User: How does a binder grip a sheet of strands where greasy side chains lie among threonines and charged groups? The target is an IPT/TIG domain of mouse Plexin-A4, and the design is a 91-residue minibinder.

Target: PVFEAFSPSGILELKPGTPIILKGKNLIPPVAGGNVKLNYTVLVGEKPCTVTVSDVQLLCESPNLIGRHKVMARVGGMEYSPGMVYIAP

Starting binder: SRTRRFPVEDRDGRRAVLEVRPRRDGDRADVSFSDRRDVTFRIGRRDPVRRLRAAGPRDVMLWRSPSGVLWVVFTARRDGVPVDLSARVID

Advisor: It must cover the nonpolar surface while leaving polar groups a partner or access to water. Here, binder strands 5 to 7 lie across the target's Pro19, Ile21 and Leu59, with polar contacts to its Lys23, Thr52 and Glu61. All structures and binding effects discussed here are computed, not measured. Each candidate carries substitutions in the binder and is compared with the parent, the best design so far.

User: Trp63 in strand 5 rests against target Pro19, Leu59, Cys60 and Glu61 and hydrogen-bonds to Thr52. Trp71 in strand 6 covers target Thr18 and Pro19. Hypothetically, would p.Trp63Asp + p.Trp71Leu make binding worse or better?

Advisor: Far worse, by prediction. No reliable binding pose emerges. Removing two broad rings and putting a negative charge near target Glu61 probably undoes the central packing, though the substitutions' effects cannot be separated.

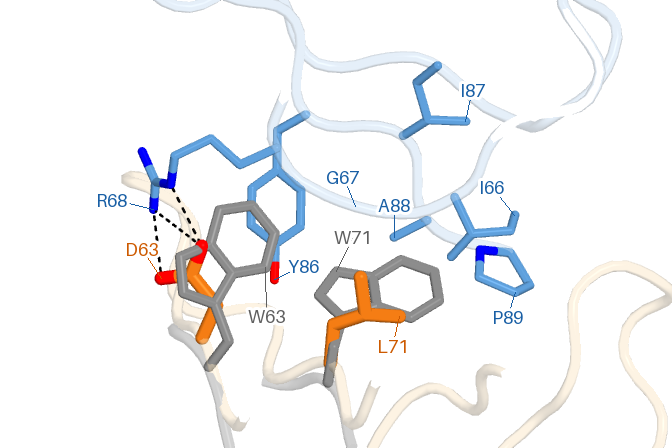
The p.Trp63Asp + p.Trp71Leu sites, parent overlaid on the new pose, with old side chains gray, new ones orange and target residues, including Ile66, Arg68 and Tyr86, blue. Each close-up shows one of several predicted models, with close polar atoms joined by dashes; some don't hold up in repeat predictions, and the text doesn't count them.

User: Ser65 in strand 5 hydrogen-bonds to target Glu61. Explain whether p.Ser65Arg gains or loses affinity against the parent.

Advisor: It loses a great deal of predicted affinity, and its placement becomes uncertain. Arginine could in principle pair with glutamate, but is probably too long for a space that serine fits.

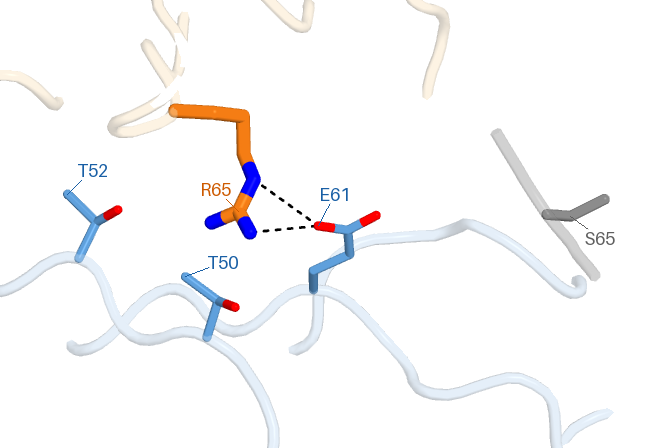
The p.Ser65Arg site with target Thr50, Thr52 and Glu61, parent overlaid.

User: In strand 7, Asp84 forms a salt bridge with target Lys23 and touches target Ile21, which binder Leu85 only grazes. Choose one label for p.Asp84Val + p.Leu85Val: beneficial, detrimental, or neutral.

Advisor: Strongly detrimental in the prediction, with no dependable docking. Valine cannot pair with lysine, a plausible cause, although the change at binder position 85 may also disturb the strand.

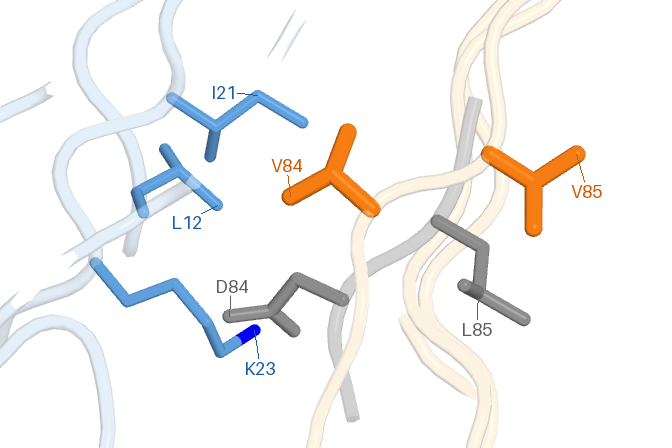
The p.Asp84Val + p.Leu85Val sites with target Leu12, Ile21 and Lys23.

User: Ser65 bonds to target Glu61, while Pro82 in strand 7 brushes target Ser7. How does p.Ser65Ala + p.Pro82Ser look for binding?

Advisor: Unremarkable, with modelled binding about unchanged, so the parent stays. Ala65 still touches target Glu61, Ser82 makes no lasting contact, and binder Asp59 gains a salt bridge to target Lys23. Set beside the arginine result, this suggests that small size matters more at position 65 than the hydroxyl.

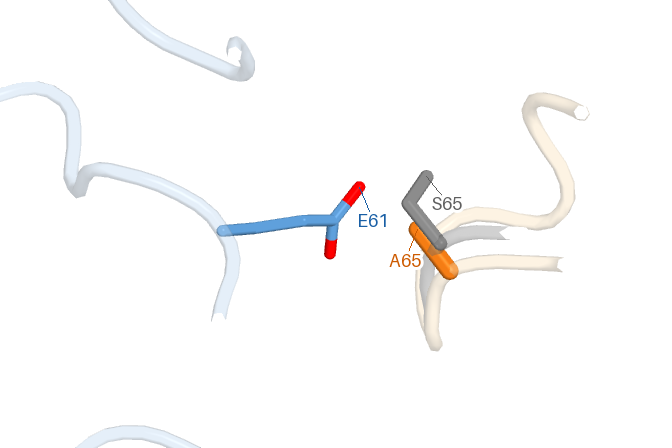
The p.Ser65Ala site with target Glu61.

User: Loop residue Arg58 skims target Val56, and Val81 in strand 7 skims target Ser7. What's the likely effect of p.Arg58His + p.Val81Thr?

Advisor: A loss in binding is expected, and the pose is no longer well defined. Such faint original contacts do not explain the loss.

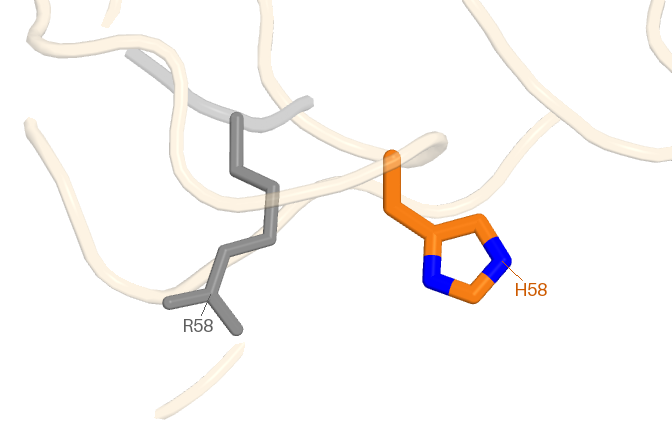
The p.Arg58His site, parent overlaid on the new pose.

User: Val72 in strand 6 has no stable target contact. Would p.Val72Ile make binding worse or better?

Advisor: Neither, as computed. Ile72 also stays off the target, and added packing by binder Arg11, Met61 and Val73 brings no clear benefit. The position seems to have room for another carbon.

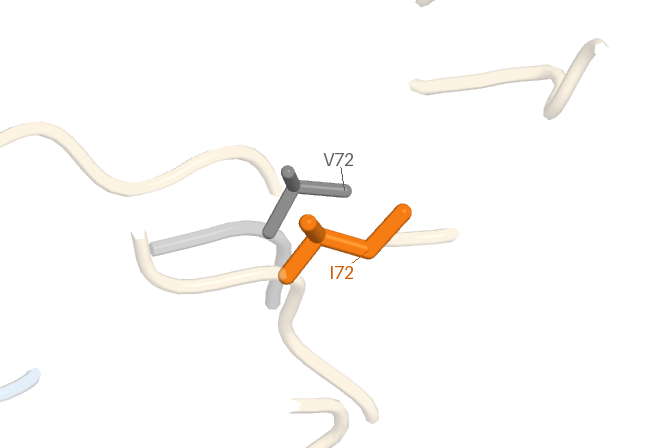
The binder around p.Val72Ile.

User: Trp63 spans the target's strands and bonds to its Thr52, while Ser86 in strand 7 touches target Pro19. Does p.Trp63Phe + p.Ser86Met gain or lose affinity?

Advisor: It loses predicted affinity heavily, and no convincing complex forms. Phenylalanine is smaller than tryptophan and lacks its hydrogen-bonding NH, while methionine may crowd target Pro19. Either could be responsible.

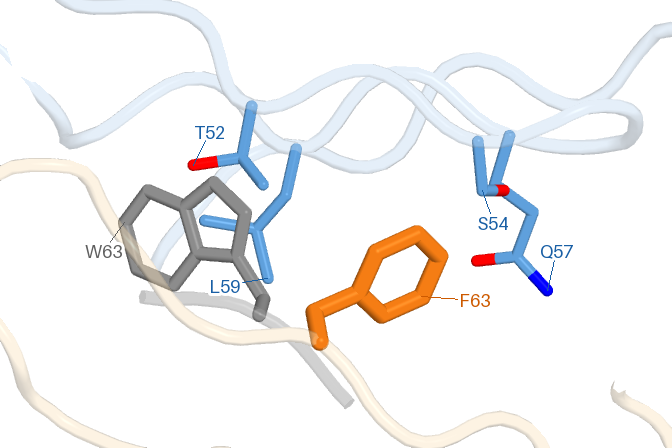
The p.Trp63Phe site with target Thr52, Ser54, Gln57 and Leu59, parent overlaid.

User: Take Ser86 alone, against target Pro19. Is p.Ser86Ala beneficial, detrimental, or neutral?

Advisor: Neutral, by prediction. Alanine keeps that contact, so the hydroxyl appears dispensable. Elsewhere, binder Gly44 and Arg45 reach target Glu13, while binder Asp84 leaves target Ile21. The starting design remains the parent.

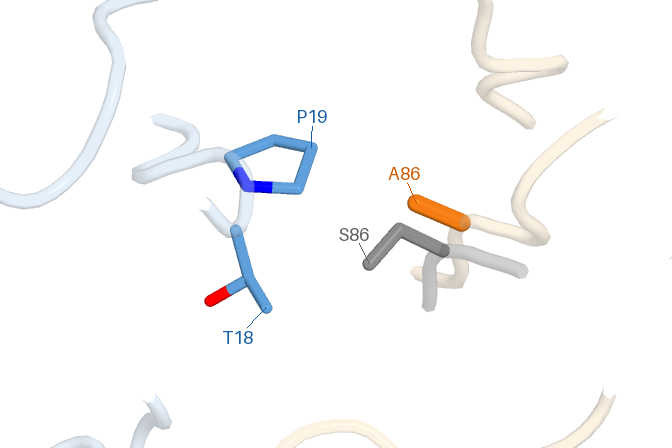
The p.Ser86Ala site with target Thr18 and Pro19.

User: Neither Asp27 in a loop nor Pro48 in helix 1 holds a target contact. How does p.Asp27Asn + p.Pro48Ala look?

Advisor: Mildly promising: predicted binding improves slightly, and this becomes the parent. Neither new residue engages the target, so contacts offer no explanation. An effect on the binder's own fold is possible.

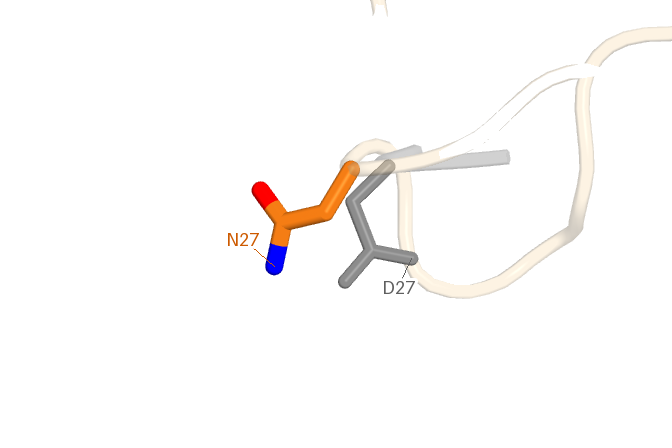
The p.Asp27Asn site, parent overlaid on the new pose.

User: Val39 in a loop and Leu70 in strand 6 also lack persistent target contacts. What's the likely effect of p.Val39Ser + p.Leu70Gln?

Advisor: A gain in computed binding, and both substitutions are carried forward. Ser39 just reaches target Glu13, Gln70 stays clear, and binder Val73 adds packing against target Pro19. Exchanging two greasy side chains for polar ones may let the sheet settle differently, but neither can be credited alone.

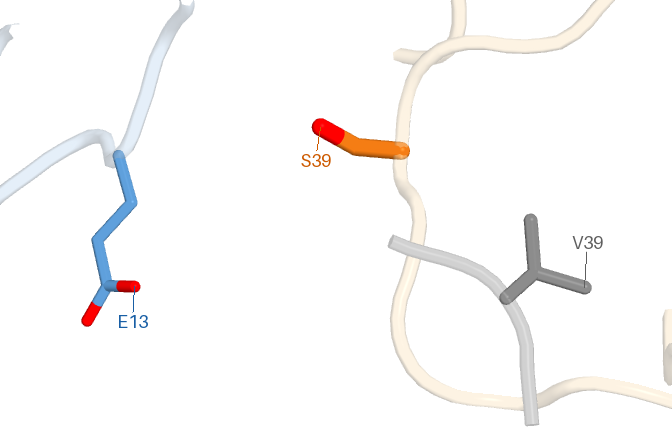
The p.Val39Ser site with target Glu13, parent overlaid.

User: Ile90 in strand 7 has no regular partner on the target. Hypothetically, would p.Ile90Ala make binding worse or better?

Advisor: Neither better nor worse in the prediction. Ala90 finds no partner either. Binder Asp59 gains a backbone hydrogen bond to target Gln57 as binder Pro82 loses one to target Ser7, perhaps an even trade.

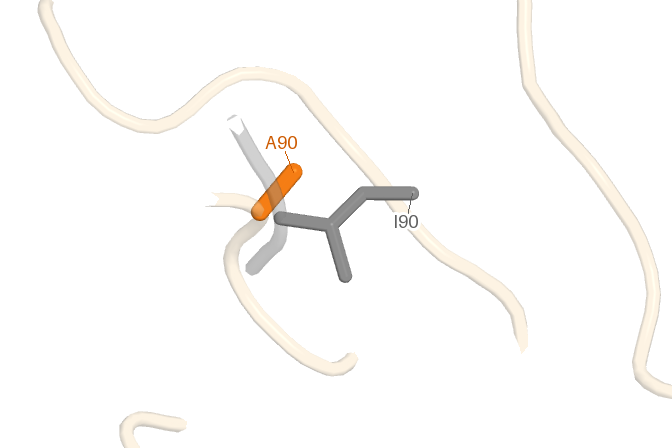
The binder around p.Ile90Ala.

User: Gly44 in strand 4 makes no lasting contact, and Val81 now leans on target Pro8. Explain whether p.Gly44Pro + p.Val81Arg gains or loses affinity.

Advisor: Neither; modelled affinity is roughly conserved. Neither new residue holds the target, and binder Pro82 and Asp84 lose their contacts with target Ser7 and Ile21, respectively. These contacts appear to contribute little.

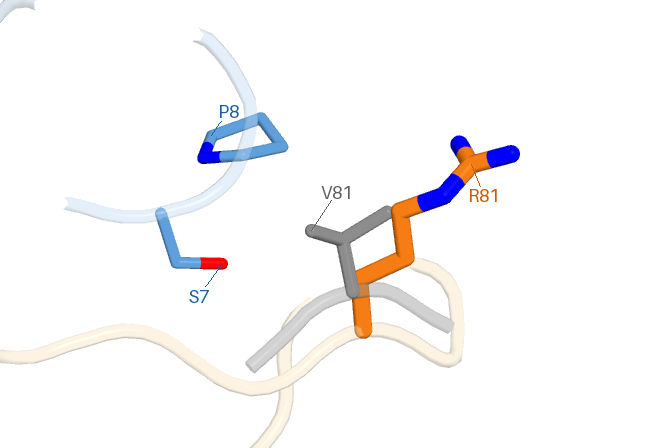
The p.Val81Arg site with target Ser7 and Pro8.

User: Ser39 lightly touches target Glu13. Choose one label for p.Ser39Asp: beneficial, detrimental, or neutral.

Advisor: Neutral, as predicted, so serine stays. Asp39 has no stable target contact, and other losses include binder Asp59's salt bridge to target Lys23 and binder Met61's packing with target Leu59. The earlier gain therefore probably does not depend on serine touching target Glu13.

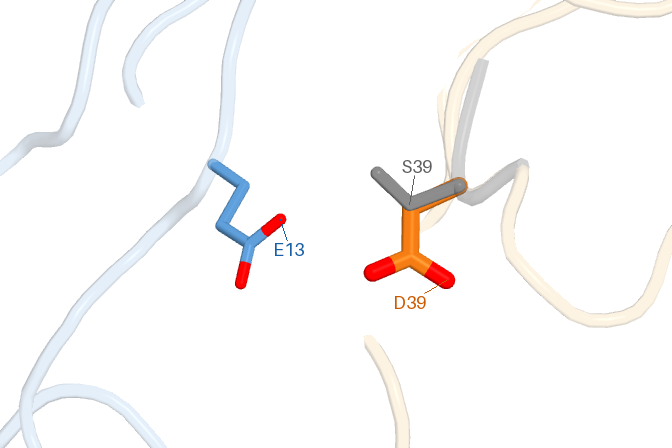
The p.Ser39Asp site with target Glu13.

User: Val73 in strand 6 nestles among target Pro19, Ile21 and Leu59. How does p.Val73Phe look for binding?

Advisor: Poor; predicted binding deteriorates sharply, leaving no trustworthy pose. Valine seems to fill this nonpolar space already, so a ring would probably wedge the sheets apart.

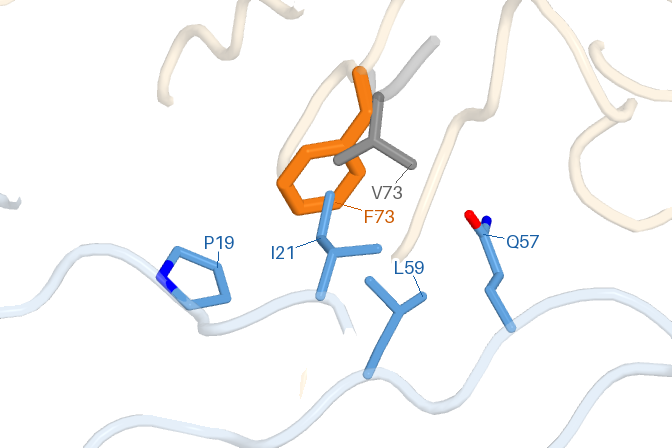
The p.Val73Phe site with target Pro19, Ile21, Gln57 and Leu59.

User: Met61 in strand 5 lies against target Leu59, and Trp71 covers target Thr18 and Pro19. What's the likely effect of p.Met61Asn + p.Trp71Leu?

Advisor: A large loss in binding is expected, and the binder cannot be placed with confidence. Both substitutions shrink its nonpolar surface, the probable cause. Both candidates containing Leu71 fare badly, but neither tests it alone.

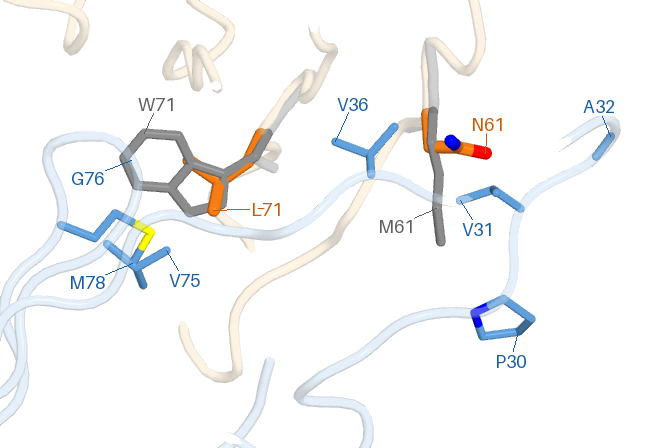
The p.Met61Asn + p.Trp71Leu sites with target residues including Pro30, Val31 and Met78, parent overlaid.

User: Loop residue Pro66 sits against target Thr50 and Glu61, and Pro82 has a backbone hydrogen bond to target Ser7. Would p.Pro66His + p.Pro82Arg make binding worse or better?

Advisor: Far worse, as computed. His66 makes a backbone hydrogen bond to target Glu61, and binder Arg82 and Arg11 form salt bridges with target Glu4 and Glu13. However, the packing from Pro66 goes, and binder Trp63 loses its hold on target Thr52 and Cys60. New charge pairs at the rim apparently cannot repay a loosened centre.

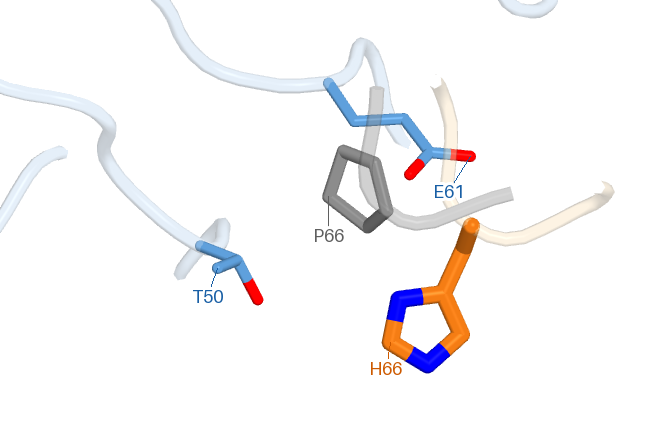
The p.Pro66His site with target Thr50 and Glu61.

User: Phe33 in strand 3 has no sustained target contact. Does p.Phe33Leu gain or lose affinity against the parent?

Advisor: It gains a little predicted affinity and is kept. Leu33 does not engage the target either, so the contacts leave this unexplained. It may adjust packing within the binder.

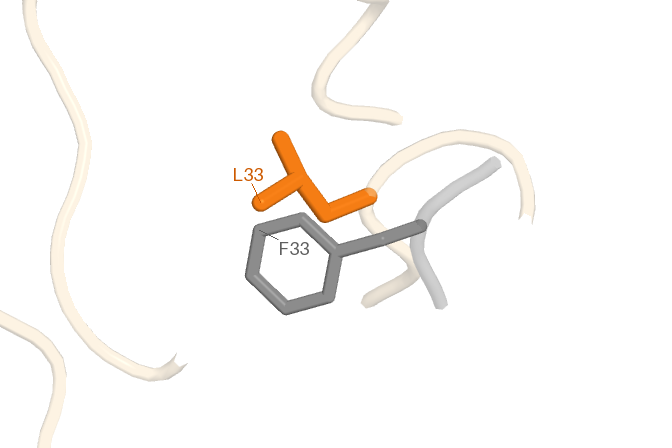
The binder around p.Phe33Leu.

User: Which design is best overall?

Advisor: The one carrying p.Asp27Asn + p.Phe33Leu + p.Val39Ser + p.Pro48Ala + p.Leu70Gln. Its predicted binding is far better than the starting design's, with moderate confidence in the modelled interface.

Final binder: SRTRRFPVEDRDGRRAVLEVRPRRDGNRADVSLSDRRDSTFRIGRRDAVRRLRAAGPRDVMLWRSPSGVQWVVFTARRDGVPVDLSARVID

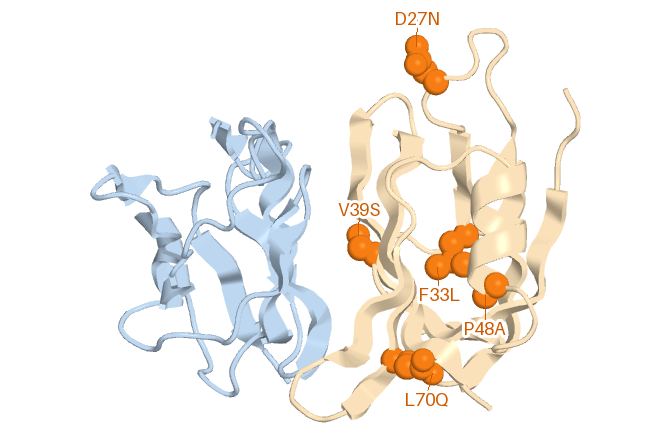
The whole final complex, target pale blue and binder pale orange, with side chains that differ from the start as orange spheres.

User: What does this target want from a binder?

Advisor: The predictions favor a closely fitted nonpolar centre over the target's Pro19, Ile21 and Leu59. On the binder, that means broad rings at Trp63 and Trp71, with Trp63 also bonding to target Thr52, a flexible nonpolar Met61 and a compact Val73. Of these, only Val73 is tested alone, so the case for the others rests on paired substitutions.

Around the centre, they favor small side chains, serine or alanine, at binder positions 65 and 86. They also support keeping the binder's Pro66 and Ser67 loop against target Glu61, and an acidic residue such as Asp84 near target Lys23, although that residue packs without a salt bridge in the final design.

Avoid bulk at binder positions 65 and 73, be wary of shrinking the tryptophans, and do not trade central packing for peripheral salt bridges. The predicted gains all come from positions with little or no target contact, which favors preserving the binding face and refining the scaffold around it.